Antibody variants against a lectin domain of lymphocyte antigen 75

A glutamate, flanked by an aspartate and an asparagine, sat in an acidic loop of the target, a C-type lectin domain of human lymphocyte antigen 75. Helix and strand residues completed the site. All structures and binding outcomes here were predicted computationally, and none was measured.

Target: NNGFCYLLVNESNSWDKAHAKCKAFSSDLISIHSLADVEVVVTKLHNEDIKEEVWIGLKNINIPTLFQWSDGTEVTLTYWDENEPNVPYNKTPNCVSYLGELGQWKVQSCEEKLKYVCK

Starting antibody Fv: VH: EVQLLESGGGLVQPGGSLRLSCAASGFTLRFFPMSWVRQAPGKGLEWVSSISPARGVTYYADSVKGRFTISRDNSKNTLYLQMNSLRAEDTAVYYCARLGPQINSPHEYGGVWGQGTTVTVSS VL: QAVLTQPASLSASPGASASLTCTLRSGINVGNYYIYWYQQKPGSPPQYLLRYKSDLLKQQGSGVPSRFSGSKDASANAGILLISGLQSEDEADYYCMILHNRRFVFGGGTKLTVL

Numbering runs sequentially along each chain, not by an antibody scheme. Antibody residues are marked heavy or light, and unmarked residues belong to the target. At the start, the heavy chain covered Leu35, Glu39, Val42, His46, Thr78, Tyr79 and Leu102, while the light chain lay mainly along Asp81 to Asn86. Each design was made from the best so far, called the template.

Changing light tyrosine 33 to histidine, light leucine 57 to glutamate and light arginine 102 to isoleucine gave far poorer predicted binding. The antibody could no longer be placed reliably. The old residues had grazed Asn83, rested on Pro85 and formed a salt bridge with Asp81, respectively. A more negative surface plausibly suited the acidic loop badly, though no single substitution could be blamed.

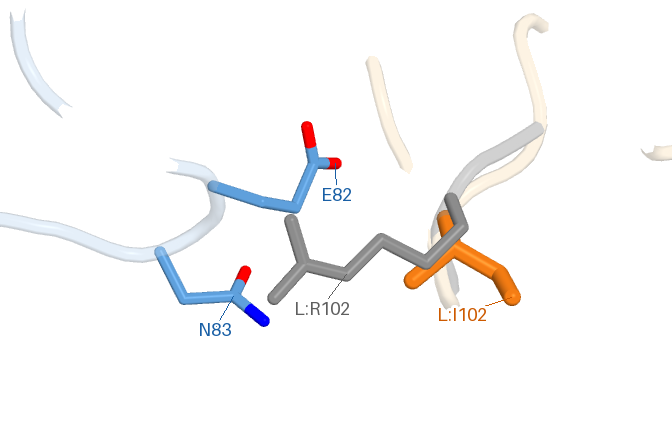
Light arginine 102 (gray) to isoleucine (orange) near target Glu82 and Asn83 (blue), with the old binder overlaid on the new pose. In every panel, a dashed line is a polar contact in that particular model; some don't hold up in repeat predictions, and the text doesn't count them.

Applied to the template, light lysine 53 to serine was neutral for modelled binding and was not kept. The lysine had hydrogen-bonded to Asn86 and the Asn83 backbone, whereas serine made no lasting contact. New packing, including heavy Pro101 against Trp80, may have compensated.

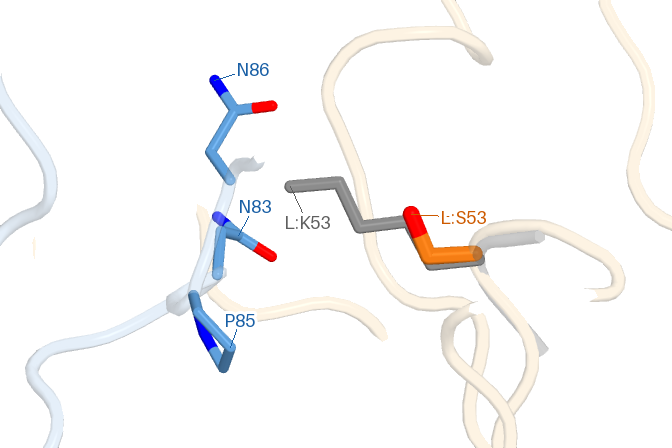
Light lysine 53 to serine, with Asn83, Pro85 and Asn86.

Heavy valine 57 to isoleucine with heavy glycine 100 to phenylalanine was classed as neutral for predicted affinity, and the template stood. Isoleucine lay against Leu102 as valine had, and the phenylalanine, like the glycine, found no stable partner on the target.

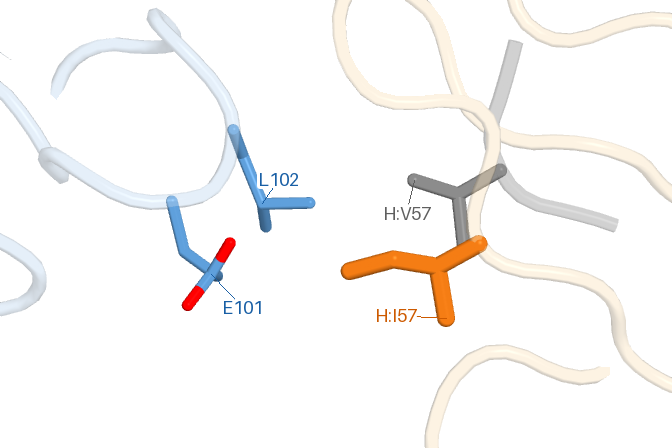
Heavy valine 57 to isoleucine, with Glu101 and Leu102.

Carrying heavy glutamine 102 to isoleucine, light lysine 53 to leucine and light arginine 102 to glutamate, the antibody was expected to bind far more weakly. No dependable pose emerged. The glutamine had only brushed Tyr79 and Trp80, and the lysine had already proved replaceable by serine. That cast suspicion, without proof, on putting a carboxylate where arginine had paired with Asp81.

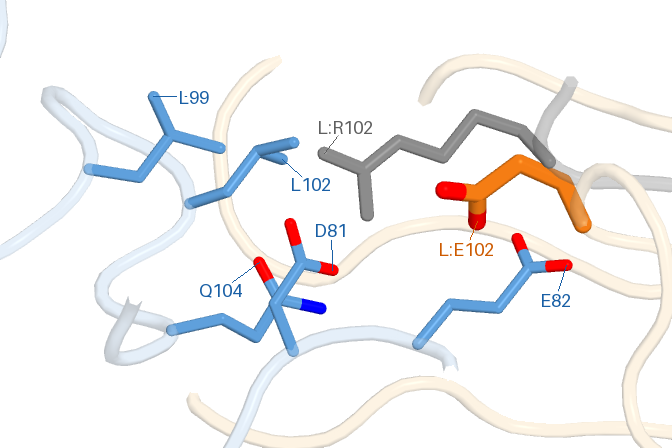
Light arginine 102 to glutamate, with Asp81, Glu82 and Gln104.

The calculation for heavy phenylalanine 31 to leucine suggested unchanged binding, so phenylalanine stayed. Leucine preserved the hydrophobic contact with Leu35, and its backbone gained a hydrogen bond to Tyr79, while heavy Pro53 left that tyrosine. An aromatic ring seemed optional here.

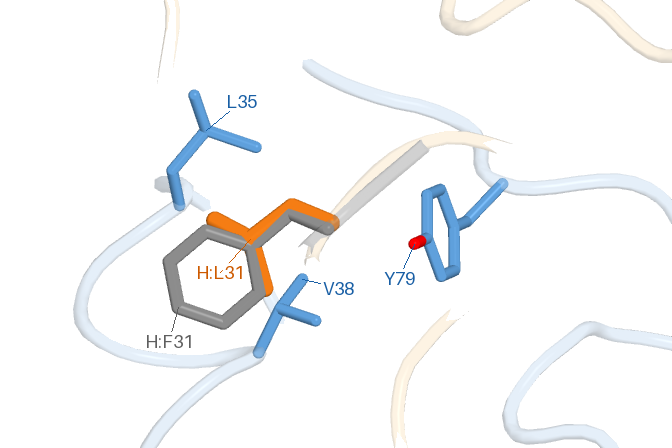
Heavy phenylalanine 31 to leucine, with Leu35, Val38 and Tyr79, the old binder overlaid on the new pose.

Heavy glutamine 102 to glycine disfavored binding in the model. Neither residue did more than skim the target around Trp80, but neighboring heavy Ile103 lost its packing against Tyr79. Glycine may have loosened CDR-H3 enough to unseat it.

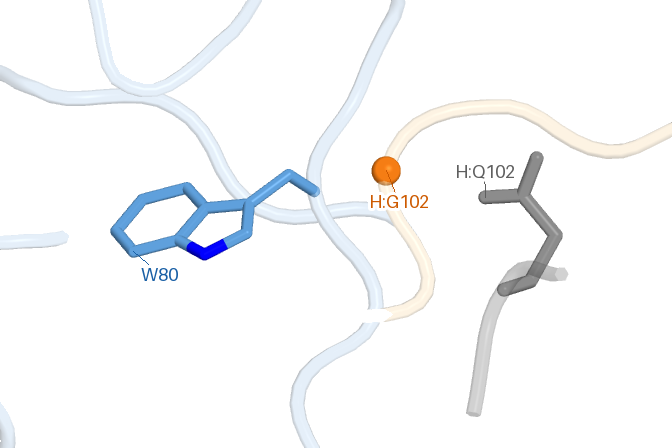
Heavy glutamine 102 to glycine beside Trp80, the old binder overlaid on the new pose.

Heavy asparagine 104 to isoleucine with light arginine 102 to asparagine was predicted to reduce affinity sharply. The template had a main-chain hydrogen bond from heavy Asn104 to Thr78 and the salt bridge to Asp81, but the new pose was too uncertain to read. Removing that arginine again coincided with a large loss, again alongside another change.

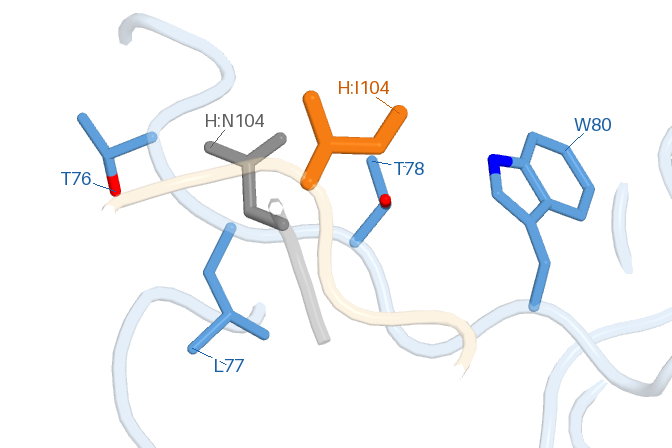
Heavy asparagine 104 to isoleucine, with Thr76, Leu77, Thr78 and Trp80.

With heavy tyrosine 59 to phenylalanine and light leucine 57 to asparagine, the design was computed to be a weaker binder. The first substitution lost a marginal contact with Leu102, and the second traded packing against Pro85 for a glancing approach to Pro85 and Val87. A polar amide was probably a poorer partner for the proline ring, although the effects were not separated.

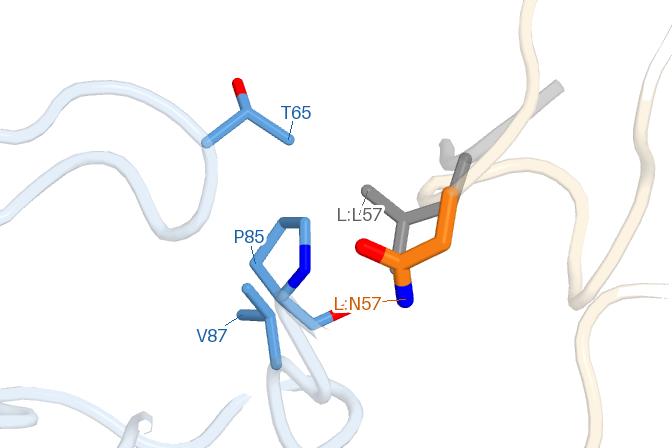
Light leucine 57 to asparagine, with Thr65, Pro85 and Val87.

Modelling light leucine 57 to arginine alone pointed to much poorer binding. Leucine had sat against Pro85, and with arginine the complex had no trustworthy arrangement. Despite the nearby acids, this spot apparently preferred a nonpolar side chain to a long cation.

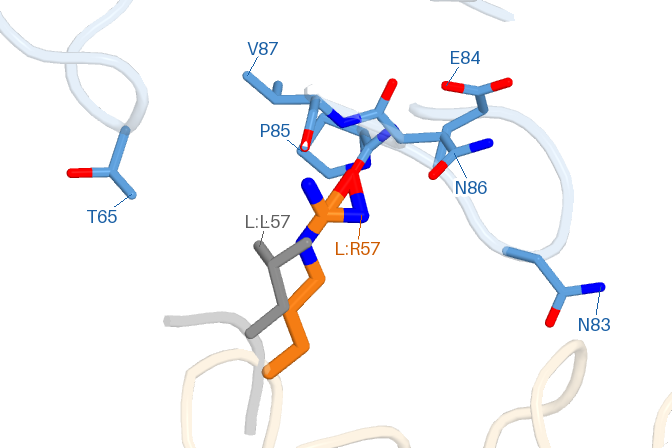
Light leucine 57 to arginine, with Glu84, Pro85 and Val87.

On its own, heavy asparagine 104 to leucine worked against predicted binding. The main-chain bond to Thr78 gave way to faint contact with Thr76 and Leu77, and heavy Arg55 lost its hydrogen bond to His46. A hydrophobic side chain may have shifted the loop, disrupting a bond made by its backbone.

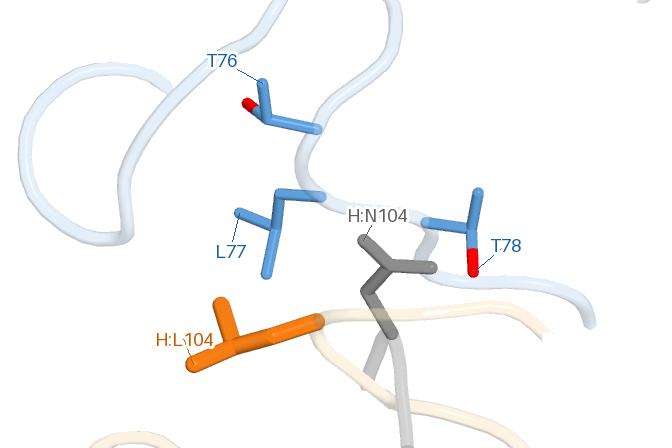
Heavy asparagine 104 to leucine, with Thr76, Leu77 and Thr78.

Heavy glutamine 102 to glycine with light leucine 57 to tyrosine came out as affinity-reducing in the prediction. Tyrosine retained the packing against Pro85, the glycine stayed peripheral, and heavy Arg55 left Val42 and His46. Since glycine had been unfavorable alone, the tyrosine was not necessarily at fault.

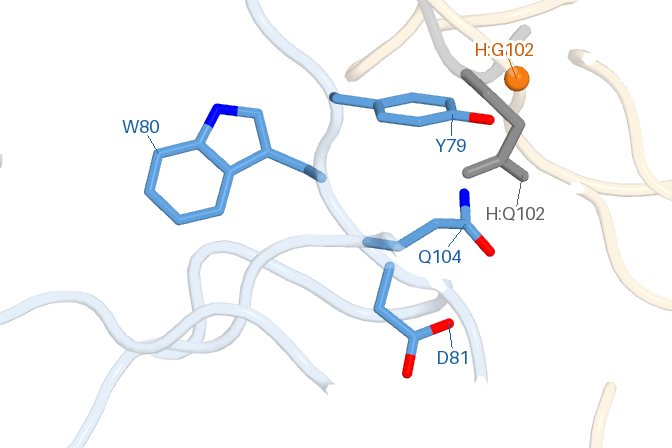
Heavy glutamine 102 to glycine, with Tyr79, Trp80 and Gln104.

Carrying heavy glycine 100 to phenylalanine and light leucine 99 to serine, the antibody was predicted to bind more strongly and became the template. Serine kept the leucine's packing against Glu82 and its backbone bond to Asn83, and added a hydrogen bond to Glu82, which the phenylalanine just reached. Heavy Phe31 also gained contact with Val38, Glu39 and Tyr79. A hydroxyl suits a carboxylate, and the earlier design with this phenylalanine had been neutral, so serine was the likelier contributor, though it was never tested alone.

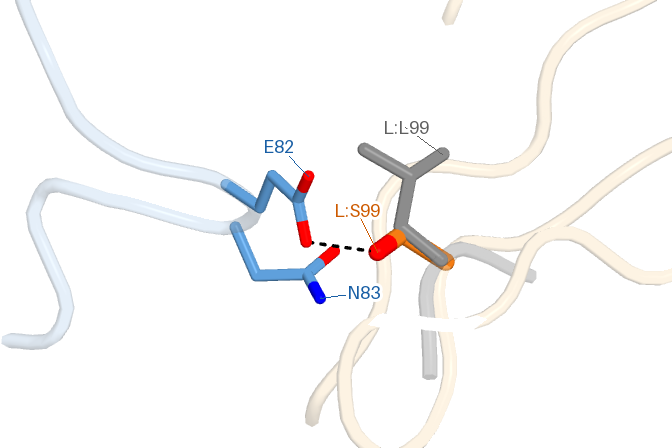
Light leucine 99 to serine, with Glu82 and Asn83.

The calculation for heavy valine 57 to isoleucine, light arginine 103 to isoleucine and light phenylalanine 104 to tyrosine suggested slightly better binding, and all three were carried forward. Heavy Ile57 stayed on Leu102, and light position 103 remained without steady contact. The tyrosine kept the ring against Glu82 and added a hydrogen bond to it, a plausible but unisolated source of the small gain.

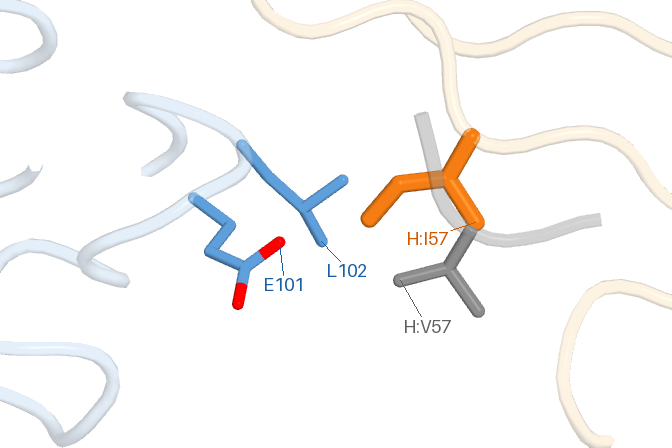
Heavy valine 57 to isoleucine, with Glu101 and Leu102.

Applied to this template, heavy alanine 54 to glycine left modelled binding about the same and was not retained. Losing the methyl group thinned the packing against Val42 and Leu102, perhaps offset by a new salt bridge from heavy Arg55 to Glu101.

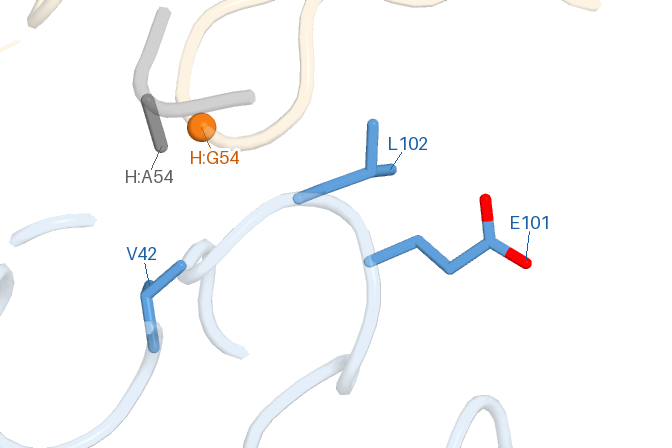
Heavy alanine 54 to glycine, with Val42, Glu101 and Leu102.

Heavy proline 53 to tyrosine was computed to be affinity-neutral, so proline stayed. The larger ring kept Tyr79 and also reached Val38 and Val42, but heavy Phe100 lost packing against Glu82, and heavy Gln102 its bond to the Trp80 backbone. Gains and losses appeared to cancel.

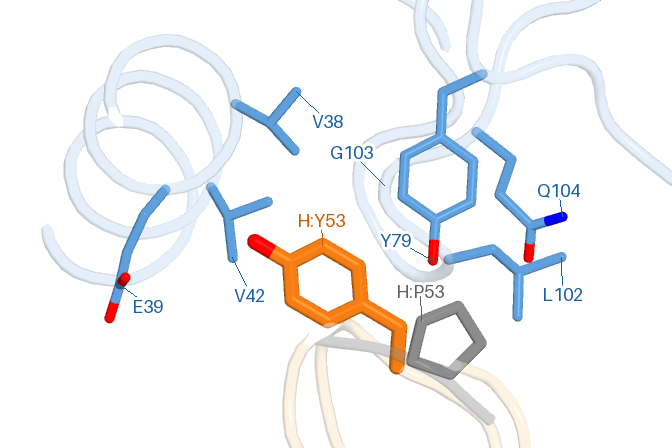
Heavy proline 53 to tyrosine, with Val38, Val42 and Tyr79.

With heavy asparagine 104 to aspartate, the design was expected to bind much like the template, which it did not replace. Aspartate preserved the main-chain bond to Thr78 and added further hydrogen bonding to that residue. Set beside leucine, this suggested a preference for a short polar side chain, charged or not.

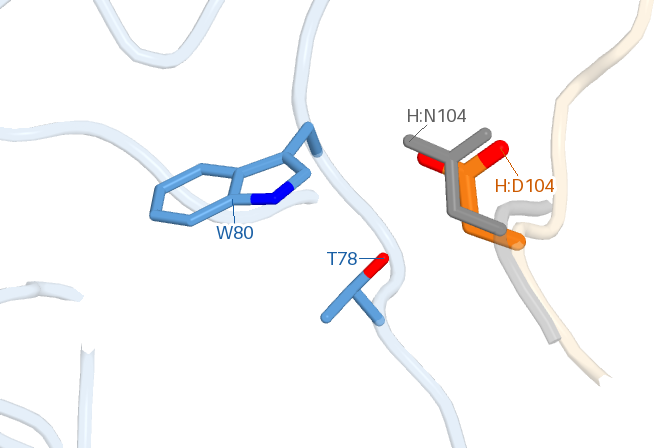
Heavy asparagine 104 to aspartate, with Thr78 and Trp80.

Modelling heavy proline 33 to threonine indicated better binding, and the substitution was kept. Both residues merely grazed Glu82, so local contacts did not explain the gain. Elsewhere, heavy Arg55 gained a main-chain bond with Glu101 and heavy Asn104 a hydrogen bond to Thr78, while heavy Gln102 lost contacts with Tyr79 and Trp80. Removing the rigid proline may have let neighboring loops resettle.

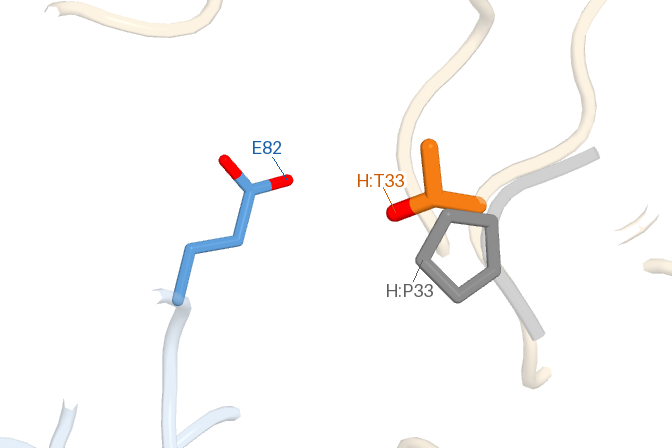
Heavy proline 33 to threonine, beside Glu82.

That design was the best of the series, with a confidently modelled interface and far better predicted binding than the start. It carried heavy Thr33, Ile57 and Phe100, and light Ser99, Ile103 and Tyr104.

Final antibody Fv: VH: EVQLLESGGGLVQPGGSLRLSCAASGFTLRFFTMSWVRQAPGKGLEWVSSISPARGITYYADSVKGRFTISRDNSKNTLYLQMNSLRAEDTAVYYCARLFPQINSPHEYGGVWGQGTTVTVSS VL: QAVLTQPASLSASPGASASLTCTLRSGINVGNYYIYWYQQKPGSPPQYLLRYKSDLLKQQGSGVPSRFSGSKDASANAGILLISGLQSEDEADYYCMISHNRIYVFGGGTKLTVL

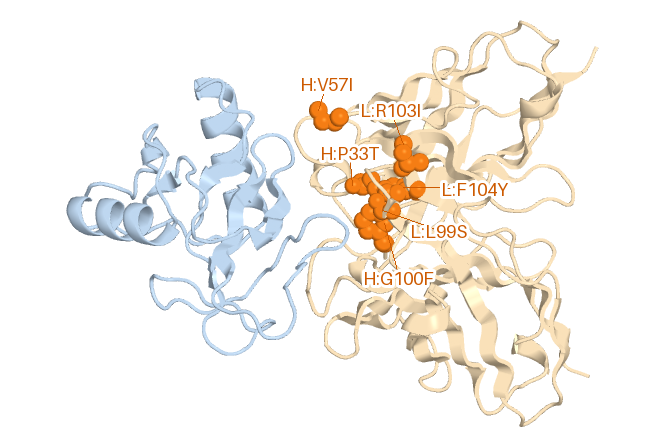
The final complex, with the target pale blue, the antibody pale orange and side chains that differ from the start as orange spheres.

The predictions favored a binder that met the acidic loop with hydrogen-bond donors and a well-placed positive charge: hydroxyls at light 99 and 104 for Glu82, and arginine at light 102 for Asp81, although these preferences rested on combined substitutions. They also favored leucine at light 57 against Pro85, asparagine or aspartate at heavy 104 beside Thr78, and threonine over proline at heavy 33. Either phenylalanine or leucine at heavy 31 covered Leu35. Heavy Arg30 on Glu39, heavy Ile103 on Tyr79 and light Tyr34 on Asn83 supported the interface but were never varied. The changes to avoid, by these predictions, were removal of light Arg102, arginine at light 57 (and possibly glutamate or asparagine), an aliphatic side chain at heavy 104, and glycine at heavy 102.